Nanobody variants against ribosomal protein uL14

The target is large ribosomal subunit protein uL14 from Geobacillus kaustophilus.

Target sequence: MIQQESRLKVADNSGAREVLVIKVLGGSGRRYANIGDVVVATVKDATPGGVVKKGQVVKAVVVRTKRGVRRPDGSYIRFDENACVIIRDDKSPRGTRIFGPVARELRDKDFMKIISLAPEVI

Starting nanobody, numbered sequentially: QLQLVESGGGLVQAGGSMRLSCAASGSISGHLMGWHRQAPGKQRELVAAISIDTTFIDDSVKGRFTISRDNTKNTVYLQMNSLKVEDTAVYYCARFNLDTPRDNYWGQGTQVTVSS

Structure prediction before any mutation:
Amino acid sequence: MIQQESRLKVADNSGAREVLVIKVLGGSGRRYANIGDVVVATVKDATPGGVVKKGQVVKAVVVRTKRGVRRPDGSYIRFDENACVIIRDDKSPRGTRIFGPVARELRDKDFMKIISLAPEVI
Amino acid sequence: QLQLVESGGGLVQAGGSMRLSCAASGSISGHLMGWHRQAPGKQRELVAAISIDTTFIDDSVKGRFTISRDNTKNTVYLQMNSLKVEDTAVYYCARFNLDTPRDNYWGQGTQVTVSS
Repeated sequence: MIQQESRLKVADNSGAREVLVIKVLGGSGRRYANIGDVVVATVKDATPGGVVKKGQVVKAVVVRTKRGVRRPDGSYIRFDENACVIIRDDKSPRGTRIFGPVARELRDKDFMKIISLAPEVI
Repeated sequence: QLQLVESGGGLVQAGGSMRLSCAASGSISGHLMGWHRQAPGKQRELVAAISIDTTFIDDSVKGRFTISRDNTKNTVYLQMNSLKVEDTAVYYCARFNLDTPRDNYWGQGTQVTVSS
């Protein structure tokens, strides 16, 4: 489960490679994040020259989880990793490319720019 | 060992303002610093964080709280305006340990009480 102190891979070209979660957003006392949830995180590893640098505090949306989600039809979608995309306050990605698949639940959470940039929506 | 000491808390009427200070016994330059709060019966939650060049303010206090730092005084500030009863909590200063997060440095906290 994704919570405070969890590490997430970054699935965009913002420059961040890995982040450490410092807060799960979505209301007082919220402890766990899943697909489509926003976290506050610090950048643990980053490429030089990216728009996002090591040590910065960022917002990120969870786009893949190992836990997965149950859908209304009873099916269940899981991923091999926990991954996120670095976002601005308007929910747009800070990078210009999204790597790998994203869960379509992001559409329901109004992450439409991420959906449009993702190579695959599952 | 780094020590963090919060000050500036107390009783304030709703709509009022208050400034919290966090004095560190050592350098905070280059470190991620944060203000957390813990209301009665709730878990401690981050309300603001500041790195060298980026900040976070939680949505529940956005527009009302501002975080700042003075590296020459090794001090972090939380300016709290338009206070509400729900802001009542113990406020803790932290220096994050990005290598071993369980080893964050914490202050002892300062009580903020907002009366209606």

All structures and outcomes here come from computer prediction, and real binding may differ.

1. D99E, in the binder's CDR3, is predicted to bind better than the starting design and becomes the parent, the design on which further swaps are made. D99 forms a salt bridge with target K44, whereas E99, with the same charge on a longer side chain, has no stable partner. The contacts do not explain the gain.

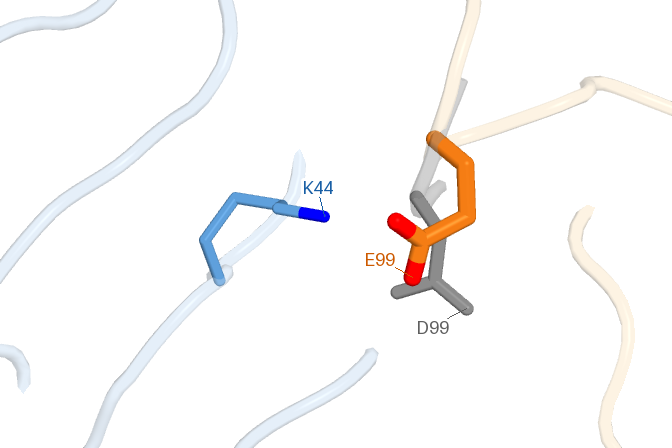
Close-up of D99E near target K44, with the old side chain gray, the new one orange and the target blue. Only one of the repeated predictions is pictured each time, with dashes for its possible hydrogen bonds; the text counts only contacts that most of the models share.

2. P101N, also in CDR3, leaves predicted binding about the same, so the parent keeps proline. P101 rests against target E5 and L20. Asparagine keeps the L20 contact and trades E5 for packing and a hydrogen bond with target R7. Binder E45 and T100 also gain contacts. These additions may simply offset what the proline ring provides.

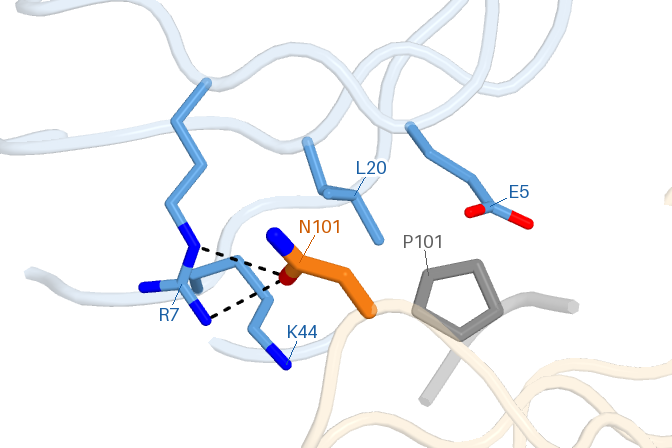
P101N with target E5, R7, L20 and K44.

3. With L32V in CDR1, predicted binding is stronger, and this mutant becomes the parent. Leucine touches target T42, while valine touches both T42 and V57. Valine is shorter and branches closer to the backbone, a shape that may fit more snugly against these two strand residues.

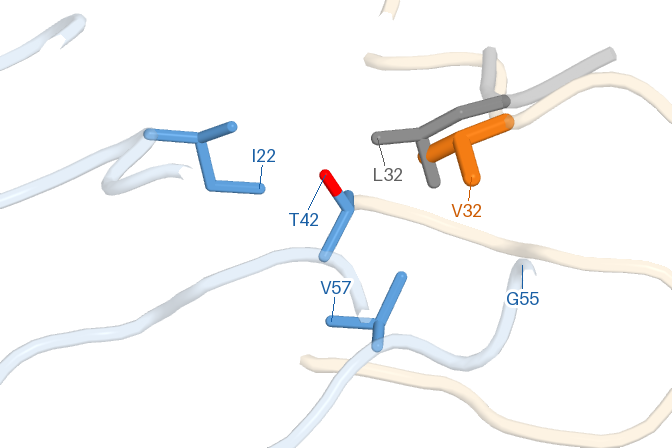
L32V with target I22, T42, G55 and V57.

4. The predicted effect of P101G is negative, and the swap is dropped. The ring's packing against target E5 and L20 gives way to a backbone hydrogen bond with target Q4. Binder S51 and R102 pick up contacts, but binder F56 leaves target K23. Proline and asparagine both reach L20, so having no side chain to cover that hydrophobic spot may be the cost.

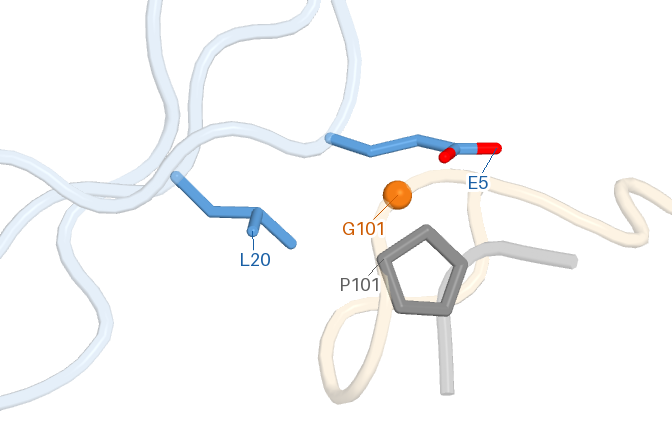
P101G with target E5 and L20.

5. S51Y, in CDR2, scores slightly below the parent and is not kept. Serine only grazes target G55, Q56 and V57. Tyrosine instead lies against target K23, L25 and V40, and the nanobody docks differently. The ring probably lacks room in the original arrangement, with its new packing making up for much of the disruption.

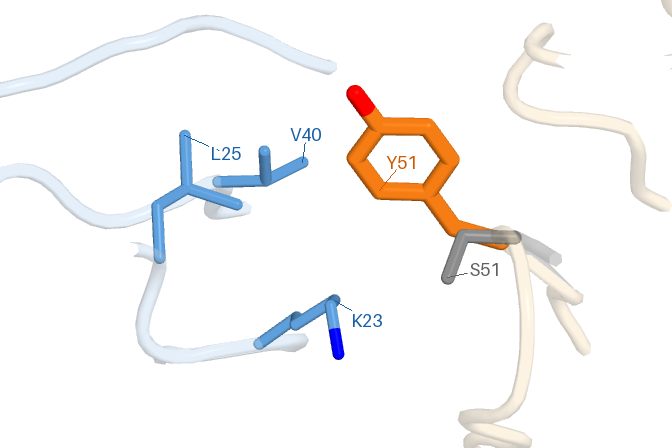
S51Y with target K23, L25 and V40, the old binder overlaid on the new pose.

6. The CDR3 mutant N97M is predicted to bind worse, so asparagine stays. Either side chain only brushes target L20, and the differences lie elsewhere. Binder F56 loses target L25, and binder L98 shifts from target T42 to G55. Binder S51 gains contact with target Q56, and binder E99 a salt bridge with target K54. The harm may be indirect, through a change in the loop's shape.

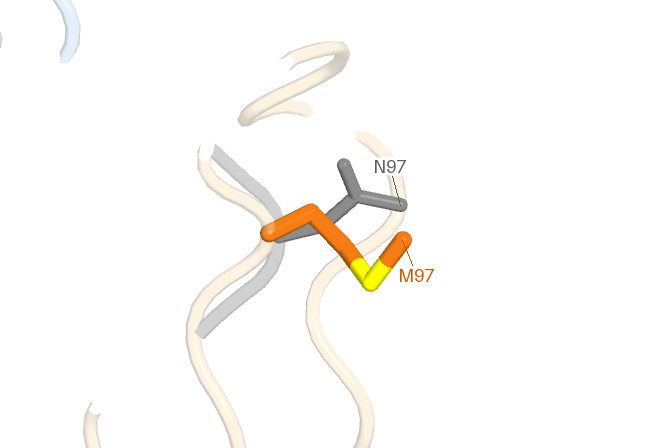
N97M, with no target residue near enough to draw.

7. D53Y in CDR2 makes predicted binding weaker and is set aside. Aspartate hydrogen-bonds to target Q56, while tyrosine leans on target K53 and Q56 without that bond. Also lost are binder F56's contact with target L25 and binder K62's salt bridge with target D89. Aromatic bulk seems a poor substitute for a short polar group at this polar patch.

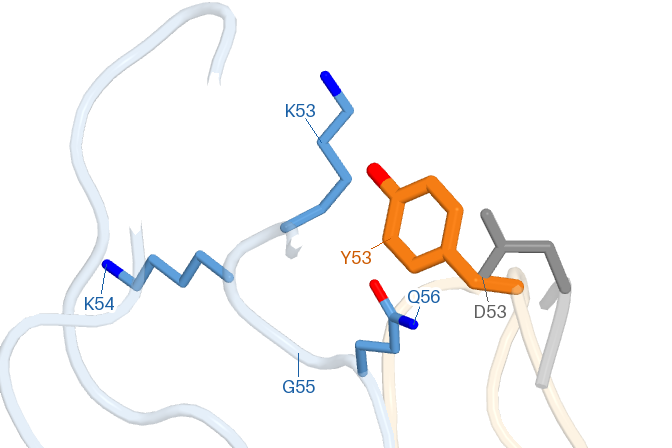
D53Y with target K53, K54, G55 and Q56.

8. P101K scores far below the parent, which again keeps proline. Lysine gives up the packing on target E5 and L20 and finds no lasting replacement. Binder T100 and N104 gain contacts, while binder E45, K62 and L98 lose some. As with glycine, this position no longer covers L20, and a positive charge near target R7 and K44 may add a further penalty.

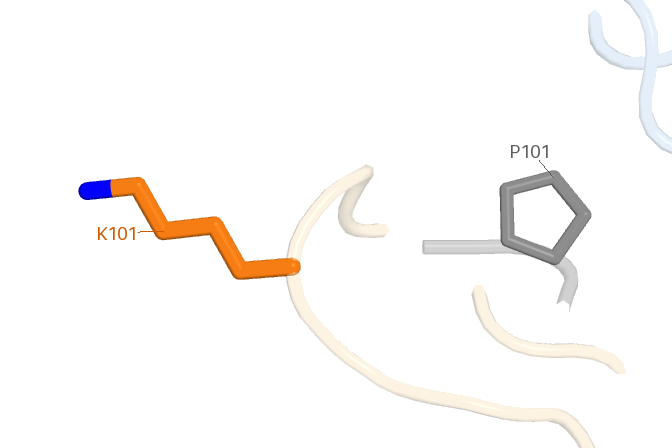
P101K, the old binder overlaid on the new pose, with no target residue near enough to draw.

9. For S51M, the predicted effect is strongly negative, and the parent is unchanged. In place of serine's glancing contacts, methionine presses on target K23 and V40 in an altered binding orientation. Both large residues tried here move the nanobody, which suggests limited space. The contacts leave unclear why methionine fares so much worse than tyrosine.

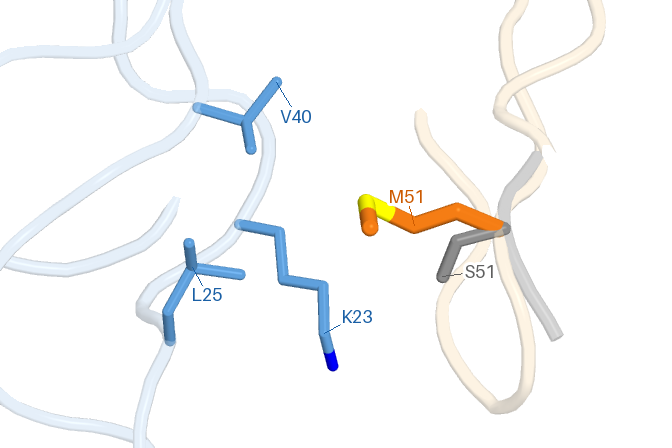
S51M with target K23, L25 and V40, the old binder overlaid on the new pose.

10. T54F, in CDR2, is predicted to bind far worse and is discarded. Threonine sits against target Q56 and hydrogen-bonds to the backbone of target V57. Phenylalanine has no hydroxyl for such a bond, and it ends up against target K23 with the nanobody repositioned. The small polar side chain probably helps hold CDR2 in register with the target strand.

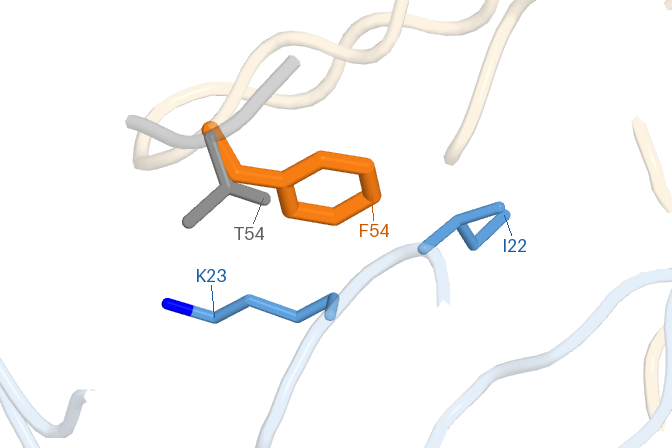
T54F with target I22 and K23, the old binder overlaid on the new pose.

11. S51G scores above the parent and replaces it. Glycine, like serine, hardly touches the target. However, its neighbor I52 gains a backbone-to-backbone hydrogen bond with target G55, and binder I52 and V32 both settle against that residue. Removing the side chain appears to let the backbones approach, outweighing the loss of binder K62's salt bridge to target D89 and binder L98's contact with target T42.

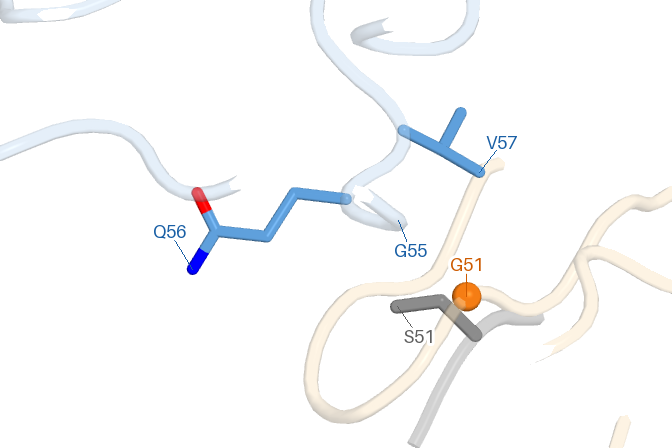
S51G with target G55, Q56 and V57.

12. Predicted binding is much weaker with A49F in CDR2, so alanine stays. Its methyl group rests on target V57 in the parent. The mutant cannot be placed reliably on the target, so its contacts are unknown. One plausible reading is that a phenyl ring overfills a space suited to a methyl.

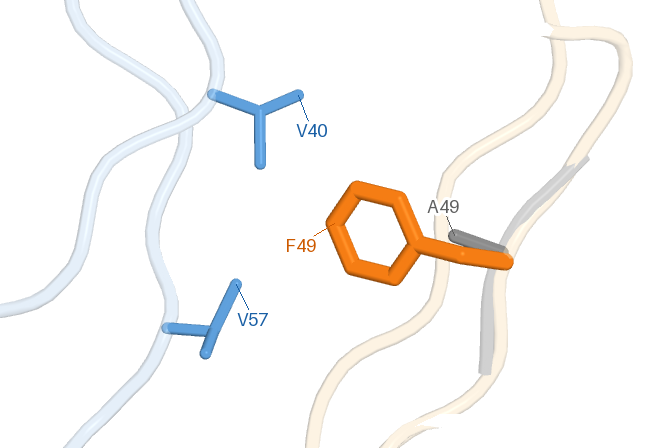
A49F with target V40 and V57, the old binder overlaid on the new pose.

13. L98Y, in CDR3, scores about level with the parent and is not adopted. Leucine lies against target K44. Tyrosine keeps that contact, reaches target L20 and K54, and hydrogen-bonds to K54. A close approach between like charges, binder K62 and target K59, also disappears. The contacts do not show why these apparent gains bring no net benefit.

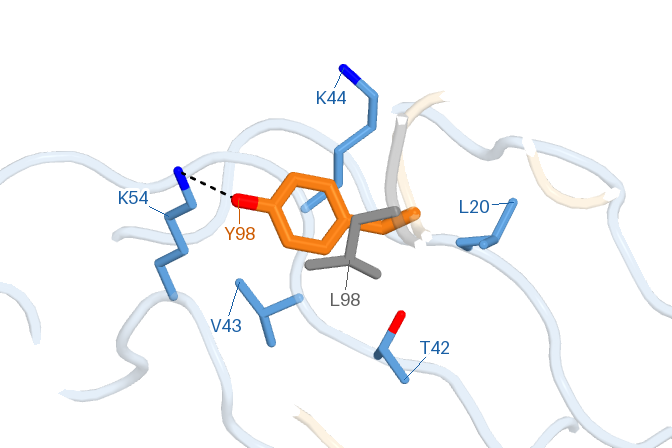
L98Y with target L20, T42, V43, K44 and K54.

14. The D53T mutant is predicted to bind far worse, and aspartate is retained. Threonine still hydrogen-bonds to target Q56 but lacks the packing that aspartate makes there in this parent. Next door, binder I52 loses its backbone bond and packing with target G55 and touches target K53 instead. Salt bridges from binder E45 to target K23 and binder K62 to target D89 return without rescuing the mutant, suggesting that the close fit of CDR2 matters more.

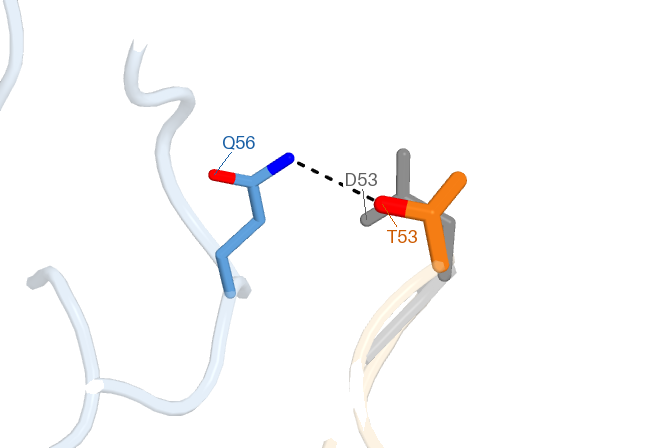
D53T with target Q56.

The best design of the series carries L32V, S51G and D99E. It is predicted to bind far better than the start, and its interface is modelled with confidence.

Final sequence: QLQLVESGGGLVQAGGSMRLSCAASGSISGHVMGWHRQAPGKQRELVAAIGIDTTFIDDSVKGRFTISRDNTKNTVYLQMNSLKVEDTAVYYCARFNLETPRDNYWGQGTQVTVSS

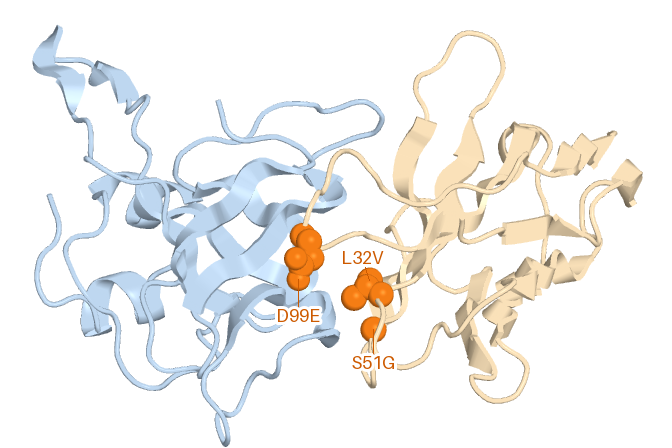
The final complex, with the target pale blue, the binder pale orange and side chains that differ from the start as orange spheres.

The predictions favor a binder whose CDR2 lies close along target G55, Q56 and V57. That means small residues at binder positions 49 and 51 (alanine and glycine), a backbone hydrogen bond from I52, and the short polar side chains of D53 and T54, with a compact V32 alongside. Binder L46, F56 and F96 supply hydrophobic packing across target I22, K23, L25 and V40, and binder D58 pairs with target K23, though no swap tests these binder positions.

In CDR3, the predictions prefer glutamate to aspartate at 99 and asparagine to methionine at 97. They accept leucine or tyrosine at 98, and proline or asparagine at 101, where both reach target L20. They disfavor bulky residues at 49, 51, 53 and 54, threonine at 53, and glycine or lysine at 101. Extra salt bridges appear to be a poor trade for a close backbone fit.